Substitutions in a nanobody directed at a bacterial antibiotic biosynthesis monooxygenase

The target, an antibiotic biosynthesis monooxygenase, had the sequence: MSLKVLIKRKVPPAMRDEIMNLIKELRSRATVQTGYITGETLQRLDEPDEFLVISSWQNLDDWNKWMNSAIRTEIRQRIEILAGAKESYEVYYHPGPASATLSGFKGWEGG

The starting nanobody had the sequence: EVQLVESGGGVVQPGGSLRLSCVASRINFSSAIMAWYRQTPGNQRDWLATIFSNGRSIYADSVKGRFTVSRDNAKNTVYLQMNSLRPEDTALYYCRDHKGSYWGQGTLVTVSS

The two are predicted to dock like this:
């Protein structure tokens, strides 16, 4: 079941160029990971220091492998230092047709 | 290559204070952005504070008001003054610069009665 992952980050103006370069590097490395589908970066209209990355992944296991990878962790920590804030994220799935069973993905299952 | 040496850890009672030091070598320290992290067993390193080259600092909410970061560019050293320590501050403490993937050995802080 494909997933949408929403990642929120503070990107303060003083460090914006450097943080945005690191976000671009995260995207570049994510695009070659197994299970990556697509992604986009959005800026919040009423809070322009807040950025939202929406990415799509083929399944939870592939997202978890990327999320916990050494390379993602290292780049995230560099962003964290410059932003003075941690990222937050939420994971969503596409609801399936009402007749679908597990392919409709009724809840978050580990594993 | 970059070397980071943390020191100043120890055992302290709740409410106590400690001052940690981190000496960095083989970097352009005066222009470096430095940060403190801590780690408990089984968890990833958790960001605590950043100090910019001009001395401005930012803190995680969990330590704001209790911890103060400072730097001495002449000694290539960043400090973490920890006040009002709590048992949940028990951890291995690390410093790093914003560019590096280098971690030192860390310095252990134990807060227990």
């Amino acid at each position: 079941m494909s997933l949408k992952v929403l990642i929120k980050r503070k990107v303060p103006p003083a460090m914006r160029d450097e943080i945005m370069n690191l976000i671009k590097e995260l995207r570049s490395r994510a695009t070659v990971q197994t299970g990556y589908i697509t992604g986009e970066t959005l800026q919040r209209l009423d809070e322009p220091d807040e950025f939202l990355v929406i990415s799509s992944w083929q399944n939870l296991d592939d997202w978890n492998k990327w999320m916990n990878s050494a390379i993602r962790t290292e780049i995230r920590q560099r962003i964290e230092i410059l932003a003075g804030a941690k990222e937050s994220y939420e994971v969503y799935y596409h609801p399936g047709p009402a007749s679908a069973t597990l392919s409709g993905f009724k809840g978050w299952e580990g594993g | 290559e970059v070397q980071l040496v943390e020191s100043g850890g120890g055992v302290v009672q709740p409410g106590g204070s400690l001052r940690l030091s981190c000496v960095a070598s083989r970097i352009n320290f005066s222009s470096a952005i430095m940060a403190w992290y801590r780690q408990t067993p089984g968890n990833q390193r958790d960001w605590l504070a950043t100090i910019f080259s001009n001395g401005r600092s930012i803190y995680a909410d969990s330590v704001k008001g209790r911890f103060t970061v400072s730097r001495d560019n002449a000694k290539n050293t960043v400090y973490l003054q920890m006040n009002s320590l709590r048992p949940e501050d028990t951890a291995l403490y690390y410093c790093r610069d914003h560019k590096g993937s280098y971690w030192g050995q860390g310095t252990l802080v134990t807060v227990s009665s």

The site was a helical stretch of the target carrying Glu74, Gln77, Glu80, Ile81 and Leu82, flanked by loop residues Met15, Gly84 and Lys86 and by Glu18 of another helix. The nanobody met it with both CDR and framework residues. Numbering is sequential along each chain and follows no antibody scheme. All structures and changes in binding described here were computed, and none was measured. Each trial was compared with the parent sequence, meaning the best design up to that point.

Trial 1. Ile33→Val in CDR1 and His98→Val in CDR3 together gave a predicted loss of affinity. Ile33 had only grazed the target's Met15, Ile81 and Leu82, whereas His98 had lain against Ile81 and Leu82 and formed a hydrogen bond with Glu18. The variant could not be placed reliably on the target. Valine is smaller than either residue and has no polar side-chain group, so reduced reach and a missing hydrogen bond were plausible causes. The starting design remained the parent sequence.

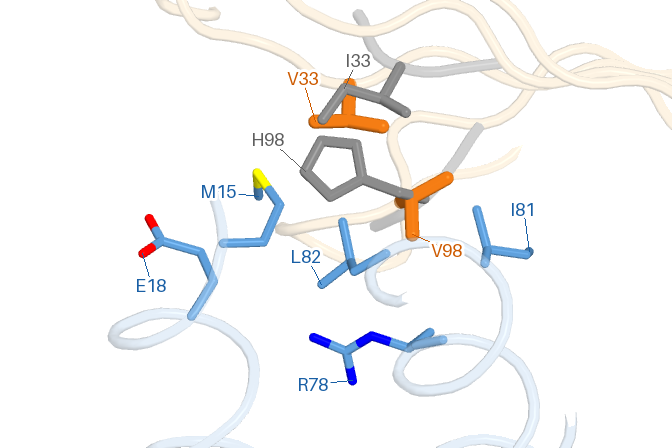
Ile33→Val and His98→Val near target Met15, Glu18, Ile81 and Leu82, with old side chains in gray, new ones in orange and target residues in blue. In every panel, a dashed line is a polar contact in that particular model; a bond that most other predictions lack is treated as absent in the text.

Trial 2. With Ala35→Asp in CDR1 and Asp97→Glu in CDR3, predicted affinity was lower. Ala35 had rested against the target's Ile81, which Asp97 only brushed. No dependable binding geometry emerged. A carboxylate pressed against a hydrocarbon side chain gives up water without gaining a partner, which made Asp35 the likelier cause, although the substitutions were not tested apart. Neither was kept.

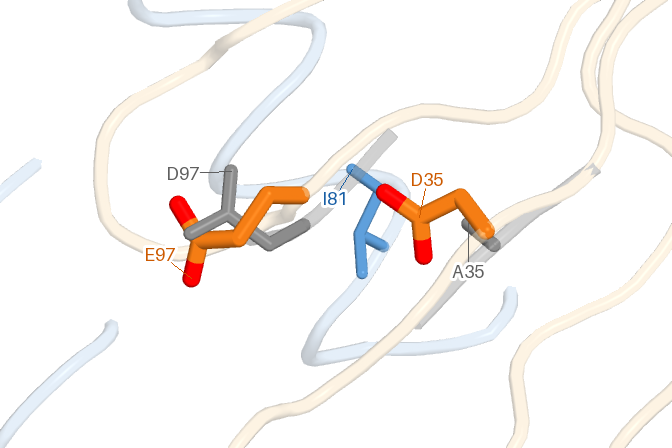
Ala35→Asp and Asp97→Glu beside target Ile81, with the variant overlaid on the earlier design's pose.

Trial 3. The CDR3 pair His98→Val and Ser101→Asn was expected to reduce affinity. Ser101 had touched the target's Glu74, and His98 had linked Glu18 with the nonpolar Ile81 and Leu82. The variant's position on the target was uncertain. Val98 was common to this trial and trial 1, which cast suspicion on it without isolating its effect. The parent sequence stood.

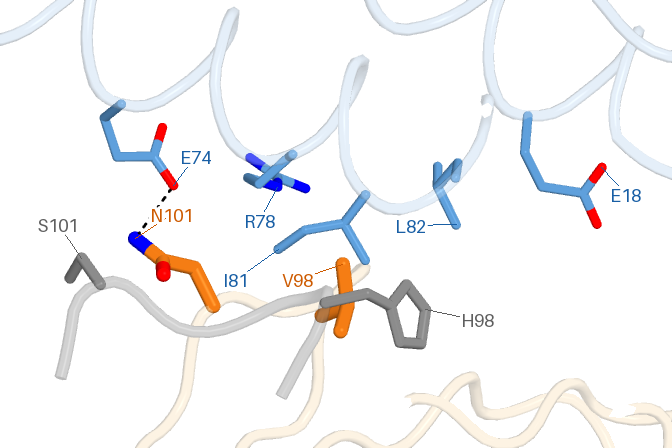
His98→Val and Ser101→Asn with target Glu18, Glu74, Arg78, Ile81 and Leu82.

Trial 4. Ser57→Thr in CDR2 and Asp97→Trp in CDR3 produced a predicted gain. Position 57 made no persistent contact before or after, and Trp97 did not retain even the marginal contact of Asp97 with the target's Ile81. The differences lay elsewhere: the binder's Trp47 now met Lys86 and its Ile58 met Gly84, while His98 lost its hydrogen bond to Glu18. The substitutions may have acted indirectly, by adjusting loop shape or by removing a negative charge near an acidic surface, but the contacts did not establish this. Both entered the parent sequence.

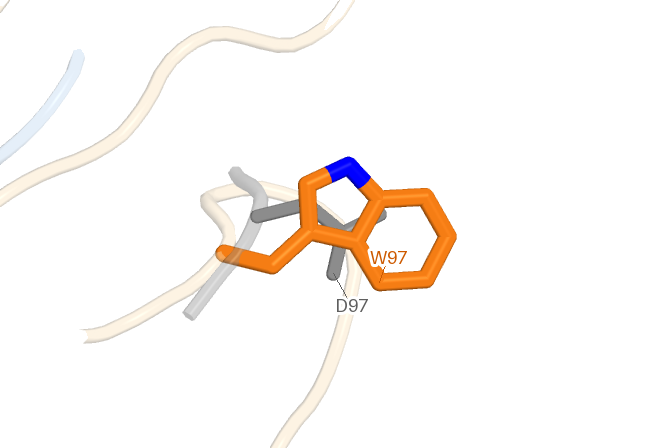
Asp97→Trp, with no target residue near enough to be drawn.

Trial 5. Combining Thr50→Leu in CDR2 with Gly100→Arg in CDR3 led to a large predicted loss. Thr50 had both touched the side chain of the target's Ile81 and formed a hydrogen bond with its backbone, while Gly100 had been just within reach of Glu74. The model found no convincing arrangement for the complex. Leucine could not supply the threonine hydroxyl, and arginine, though complementary in charge to Glu74, may have restricted a loop that relied on a flexible glycine. Both were discarded.

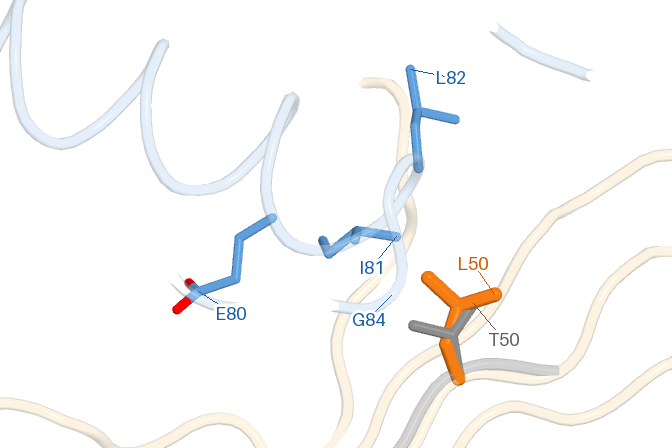
Thr50→Leu near target Glu80, Ile81, Leu82 and Gly84, with the variant superposed on the earlier design's pose.

Trial 6. Predicted affinity was much lower after His98→Leu and Ser101→Asp. In this parent sequence, His98 lay against the target's Ile81 and Leu82, and Ser101 made a glancing contact with Glu74. The new contacts could not be assigned with confidence. Asp101 would have brought one carboxylate toward another, and leucine may have fitted less well than the flat imidazole ring. A missing bond to Glu18 could not be the explanation, because the parent sequence already lacked it. The pair was not retained.

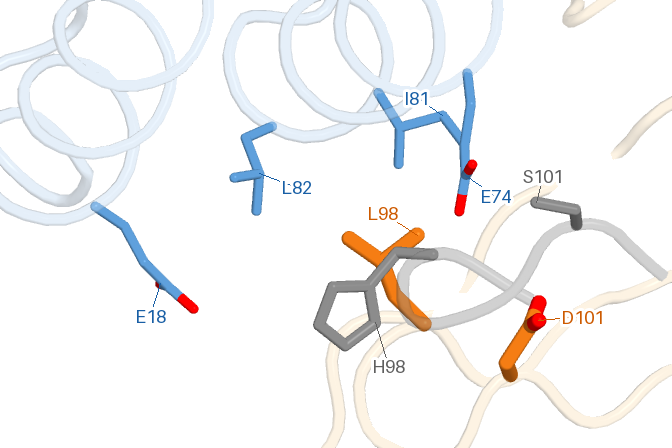
His98→Leu and Ser101→Asp with target Glu18, Glu74, Ile81 and Leu82.

Trial 7. Thr50→Ile, made alone, was expected to reduce affinity sharply. The variant had no well-defined placement, and here the effect belonged to one position. Isoleucine keeps the β-branch of threonine but replaces the hydroxyl with an ethyl group. The result suggested that extra hydrocarbon beside the target's Ile81 could not make up for the hydrogen bond to its backbone, or that there was no room for it. Thr50 stayed.

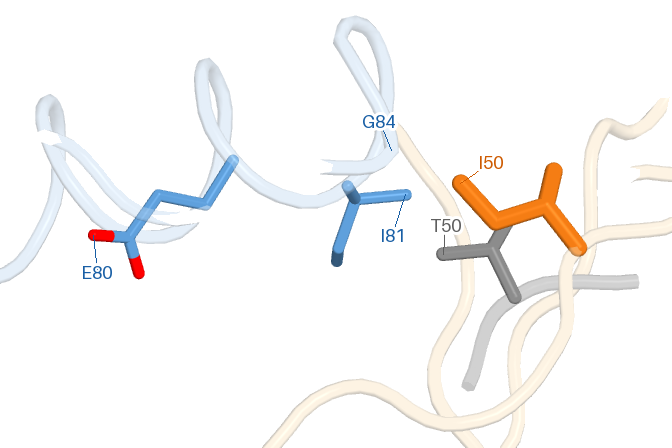
Thr50→Ile beside target Glu80, Ile81 and Gly84.

Trial 8. Thr50→Arg together with His98→Trp brought a large predicted loss. Both original residues had contacted the target's Ile81, with Thr50 also bonding to its backbone and His98 extending to Leu82. No reliable complex was obtained. Arginine can donate hydrogen bonds, but from the end of a much longer side chain, and tryptophan is considerably broader than histidine. Crowding around Ile81 was a reasonable inference, though it could not be assigned to either residue. The parent sequence was unchanged.

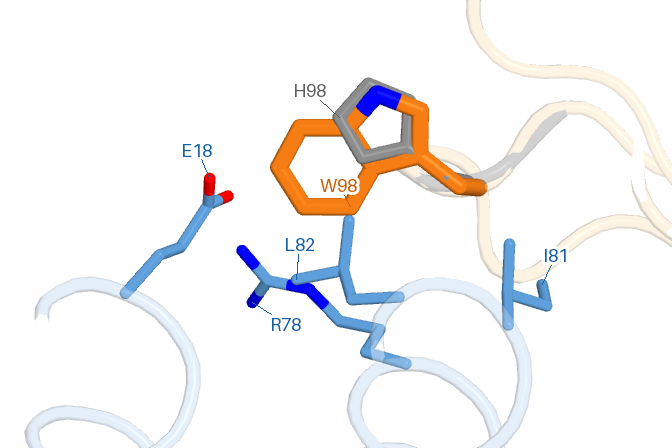
His98→Trp near target Glu18, Arg78, Ile81 and Leu82, with the variant set onto the earlier design's pose.

Trial 9. The single CDR2 substitution Ile58→Val was expected to enhance affinity. Valine lay against the target's Gly84, as isoleucine had, and no contact was gained or lost. Because glycine has no side chain, a partner one carbon smaller may have settled more comfortably against the loop backbone, but the contacts themselves offered no explanation. Val58 was carried forward.

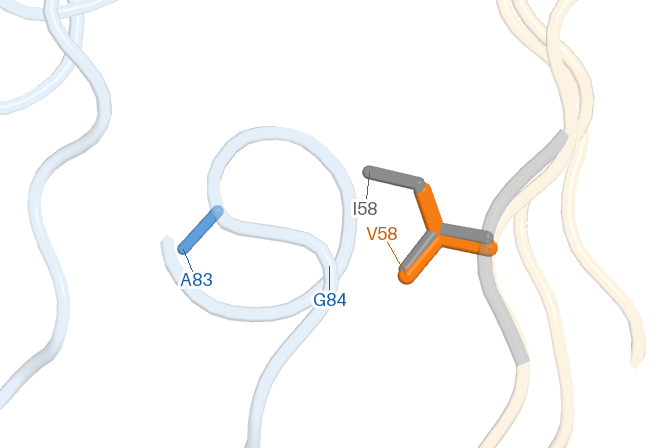
Ile58→Val next to target Ala83 and Gly84.

Trial 10. When Thr50→His and Phe52→Tyr were introduced together in CDR2, predicted affinity was far lower. Phe52 had rested on the target's Met15, and Thr50 had held its hydrogen bond to the Ile81 backbone. The variant's binding mode was unresolved. Histidine is polar, but its ring probably could not put a donor where the compact threonine did. Since replacing Thr50 had been enough for a large predicted loss in trial 7, this result said little about tyrosine. Neither substitution was adopted.

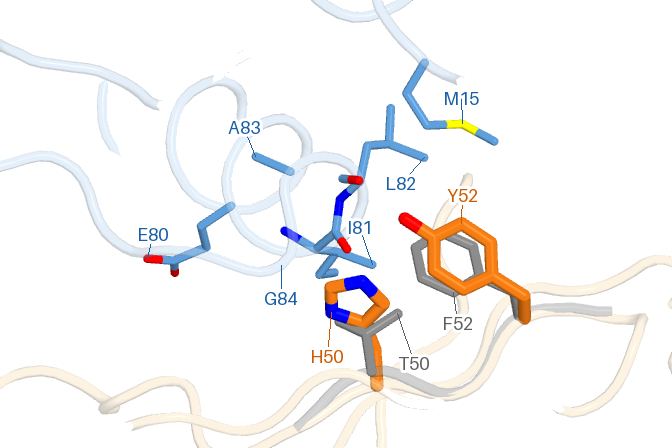
Thr50→His and Phe52→Tyr near target Met15, Glu80, Ile81, Leu82 and Gly84, with the variant overlaid on the earlier design's pose.

Trial 11. Thr50→Ile, now made in the parent sequence containing Val58, gave a large predicted loss. As in trial 7, the model could not seat the nanobody with any certainty. The change at position 58 had evidently not relieved the apparent need for a small hydrogen-bonding residue at the target's Ile81, and threonine was kept.

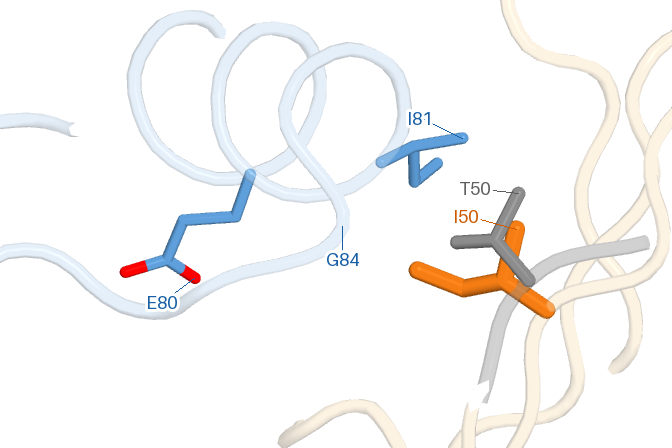
Thr50→Ile with target Glu80, Ile81 and Gly84.

Trial 12. The CDR2 substitutions Phe52→Leu and Arg56→Leu were expected to reduce affinity greatly. Phe52 had contacted the target's Met15, while Arg56 had no lasting partner. No trustworthy geometry was found. Aromatic faces associate well with methionine sulfur, and leucine would have forfeited that interaction along with some reach. Removing a positive charge near an acidic site might also have contributed. Both were set aside.

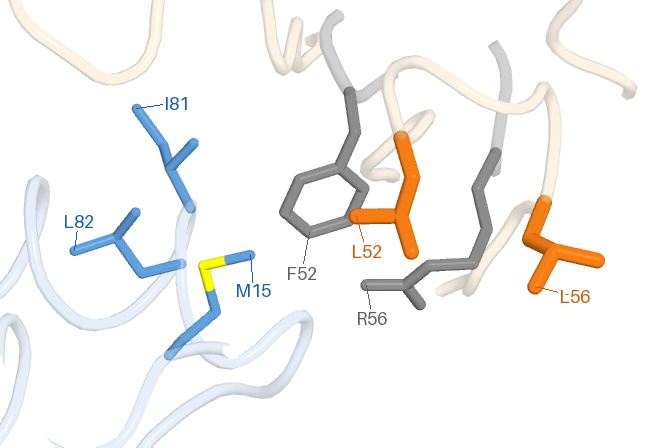
Phe52→Leu and Arg56→Leu, with target Met15, Ile81 and Leu82.

Trial 13. A variant carrying Ala35→Ile and Phe52→Leu showed a large predicted loss. The original residues had touched the target's Ile81 and Met15, respectively, and the variant could not be positioned reliably. Isoleucine matched the nonpolar character of Ile81 but may have overfilled a space suited to a methyl group. Leu52 was shared with trial 12, so the missing aromatic ring was an equally plausible cause. The parent sequence was retained.

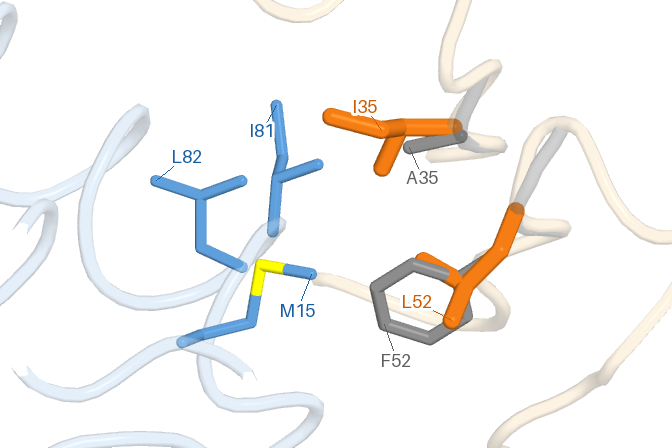
Ala35→Ile and Phe52→Leu near target Met15, Ile81 and Leu82, with the variant superposed on the earlier design's pose.

Trial 14. With Phe52→Tyr and Ser101→Asn, predicted affinity was higher. Tyr52 preserved the contact with the target's Met15 and added a hydrogen bond to the backbone of Leu82. Asn101 made fuller contact with Glu74 than serine had. Elsewhere, the binder's Ile33 closed against Met15 and its Trp103 against Gln77. Both substitutions modestly extended an existing side chain, and either could have contributed. Their earlier appearances in trials 3 and 10 suggested that the accompanying Val98 and His50 had driven those predicted losses. Both joined the parent sequence.

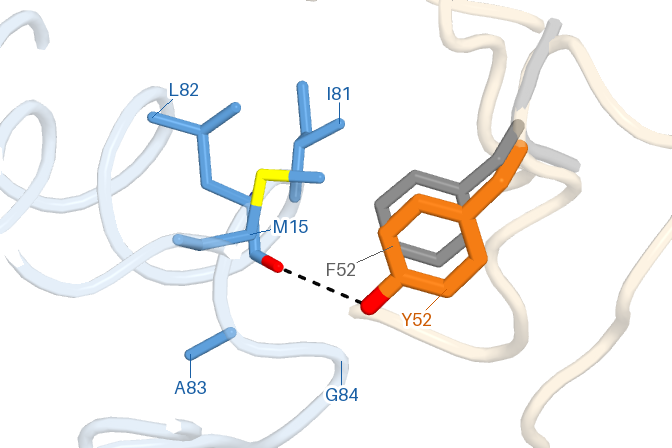
Phe52→Tyr with target Met15, Ile81, Leu82, Ala83 and Gly84.

Trial 15. Ala35→Lys, accompanied by the reversion Tyr52→Phe, resulted in a large predicted loss. The model gave no secure placement for this variant. Phenylalanine could not form the hydrogen bond to the target's Leu82 backbone, and lysine put a long, charged side chain where alanine had met Ile81. Acidic, nonpolar and basic replacements of Ala35 had now all accompanied predicted losses, consistent with a size limit, although none was tested alone. The pair was rejected.

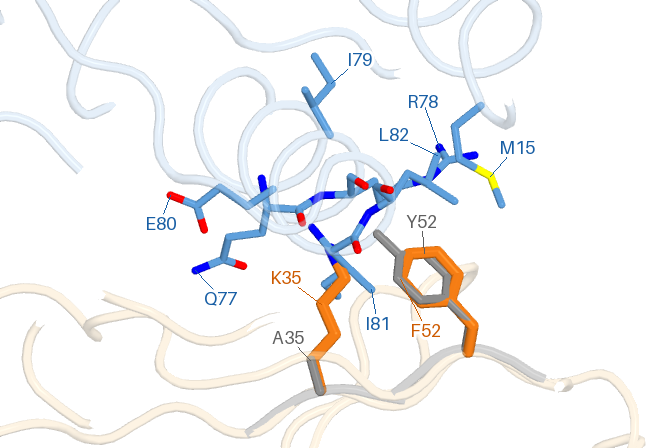
Ala35→Lys and Tyr52→Phe near target Met15, Gln77, Glu80, Ile81 and Leu82, with the variant set onto the earlier design's pose.

Trial 16. For Tyr52→Phe combined with Arg96→Tyr in CDR3, predicted affinity was much lower. Phe52 touched the target's Met15 and Leu82 but lacked the backbone hydrogen bond, and Tyr96 still touched Ile81 but lacked the hydrogen bond of arginine to Gln77. The binder's His98 gained a contact with Arg78, while its Ile33 parted from Met15. With most nonpolar contact preserved, the two missing hydrogen bonds, and perhaps the lost positive charge, were the likely causes. Neither substitution was kept.

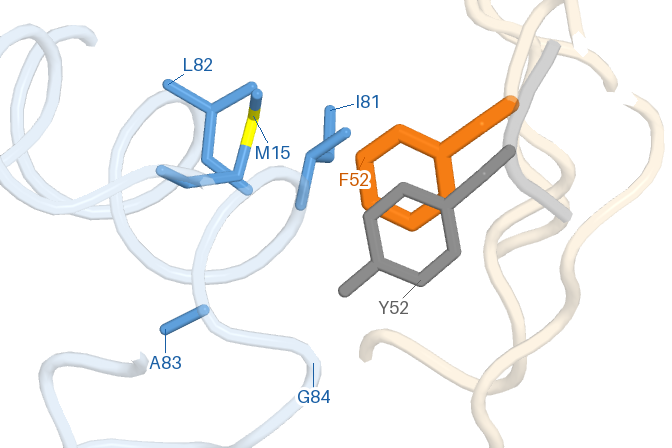
Tyr52→Phe with target Met15, Ile81, Leu82, Ala83 and Gly84.

The best design overall was that of trial 14, carrying Phe52→Tyr, Ser57→Thr, Ile58→Val, Asp97→Trp and Ser101→Asn. Its predicted affinity was far higher than that of the starting nanobody, and its interface was modelled with moderate confidence. Its sequence was: EVQLVESGGGVVQPGGSLRLSCVASRINFSSAIMAWYRQTPGNQRDWLATIYSNGRTVYADSVKGRFTVSRDNAKNTVYLQMNSLRPEDTALYYCRWHKGNYWGQGTLVTVSS

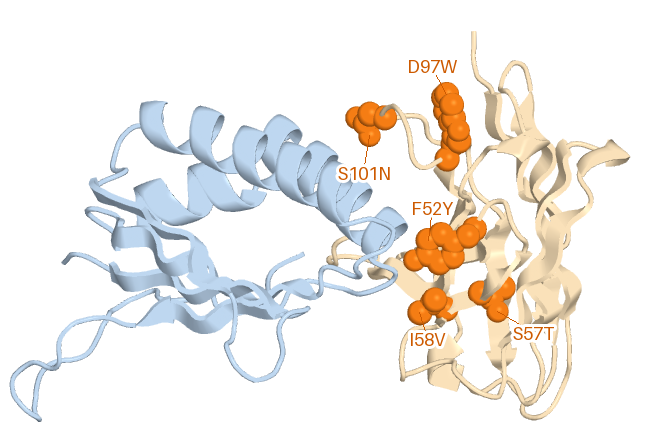
The final complex, with the target in pale blue, the binder in pale orange and the side chains that differ from the start as orange spheres.

The predictions favored a binder that enclosed the target's Ile81 with Ala35, Tyr37, Thr50, Arg96 and His98 and formed hydrogen bonds to the adjacent backbone. Threonine at position 50 was the best-supported preference. Position 52 appeared to suit an aromatic ring against Met15, preferably with a hydroxyl reaching the Leu82 backbone. Alanine at 35, valine at 58 against Gly84, arginine at 96 for Gln77, histidine at 98 against Leu82 and neutral asparagine at 101 beside Glu74 completed the favored pattern, though among these only Val58 was tested alone. Thr57 and Trp97 were favored as a pair without steady target contact.

The framework also carried the modelled interface, though it was never varied. Its Tyr37 bonded to the target's Glu80, Gln44 bonded to Asn68, Asp46 formed a salt bridge with Lys86, Trp47 covered Glu80 and Gly84 through Lys86, and Trp103 met Gln77. The predictions argued against replacing Thr50 and, more tentatively, against bulk or charge at 35, leucine at 52, arginine at 100, an acid facing Glu74, and the loss of Arg96 or His98.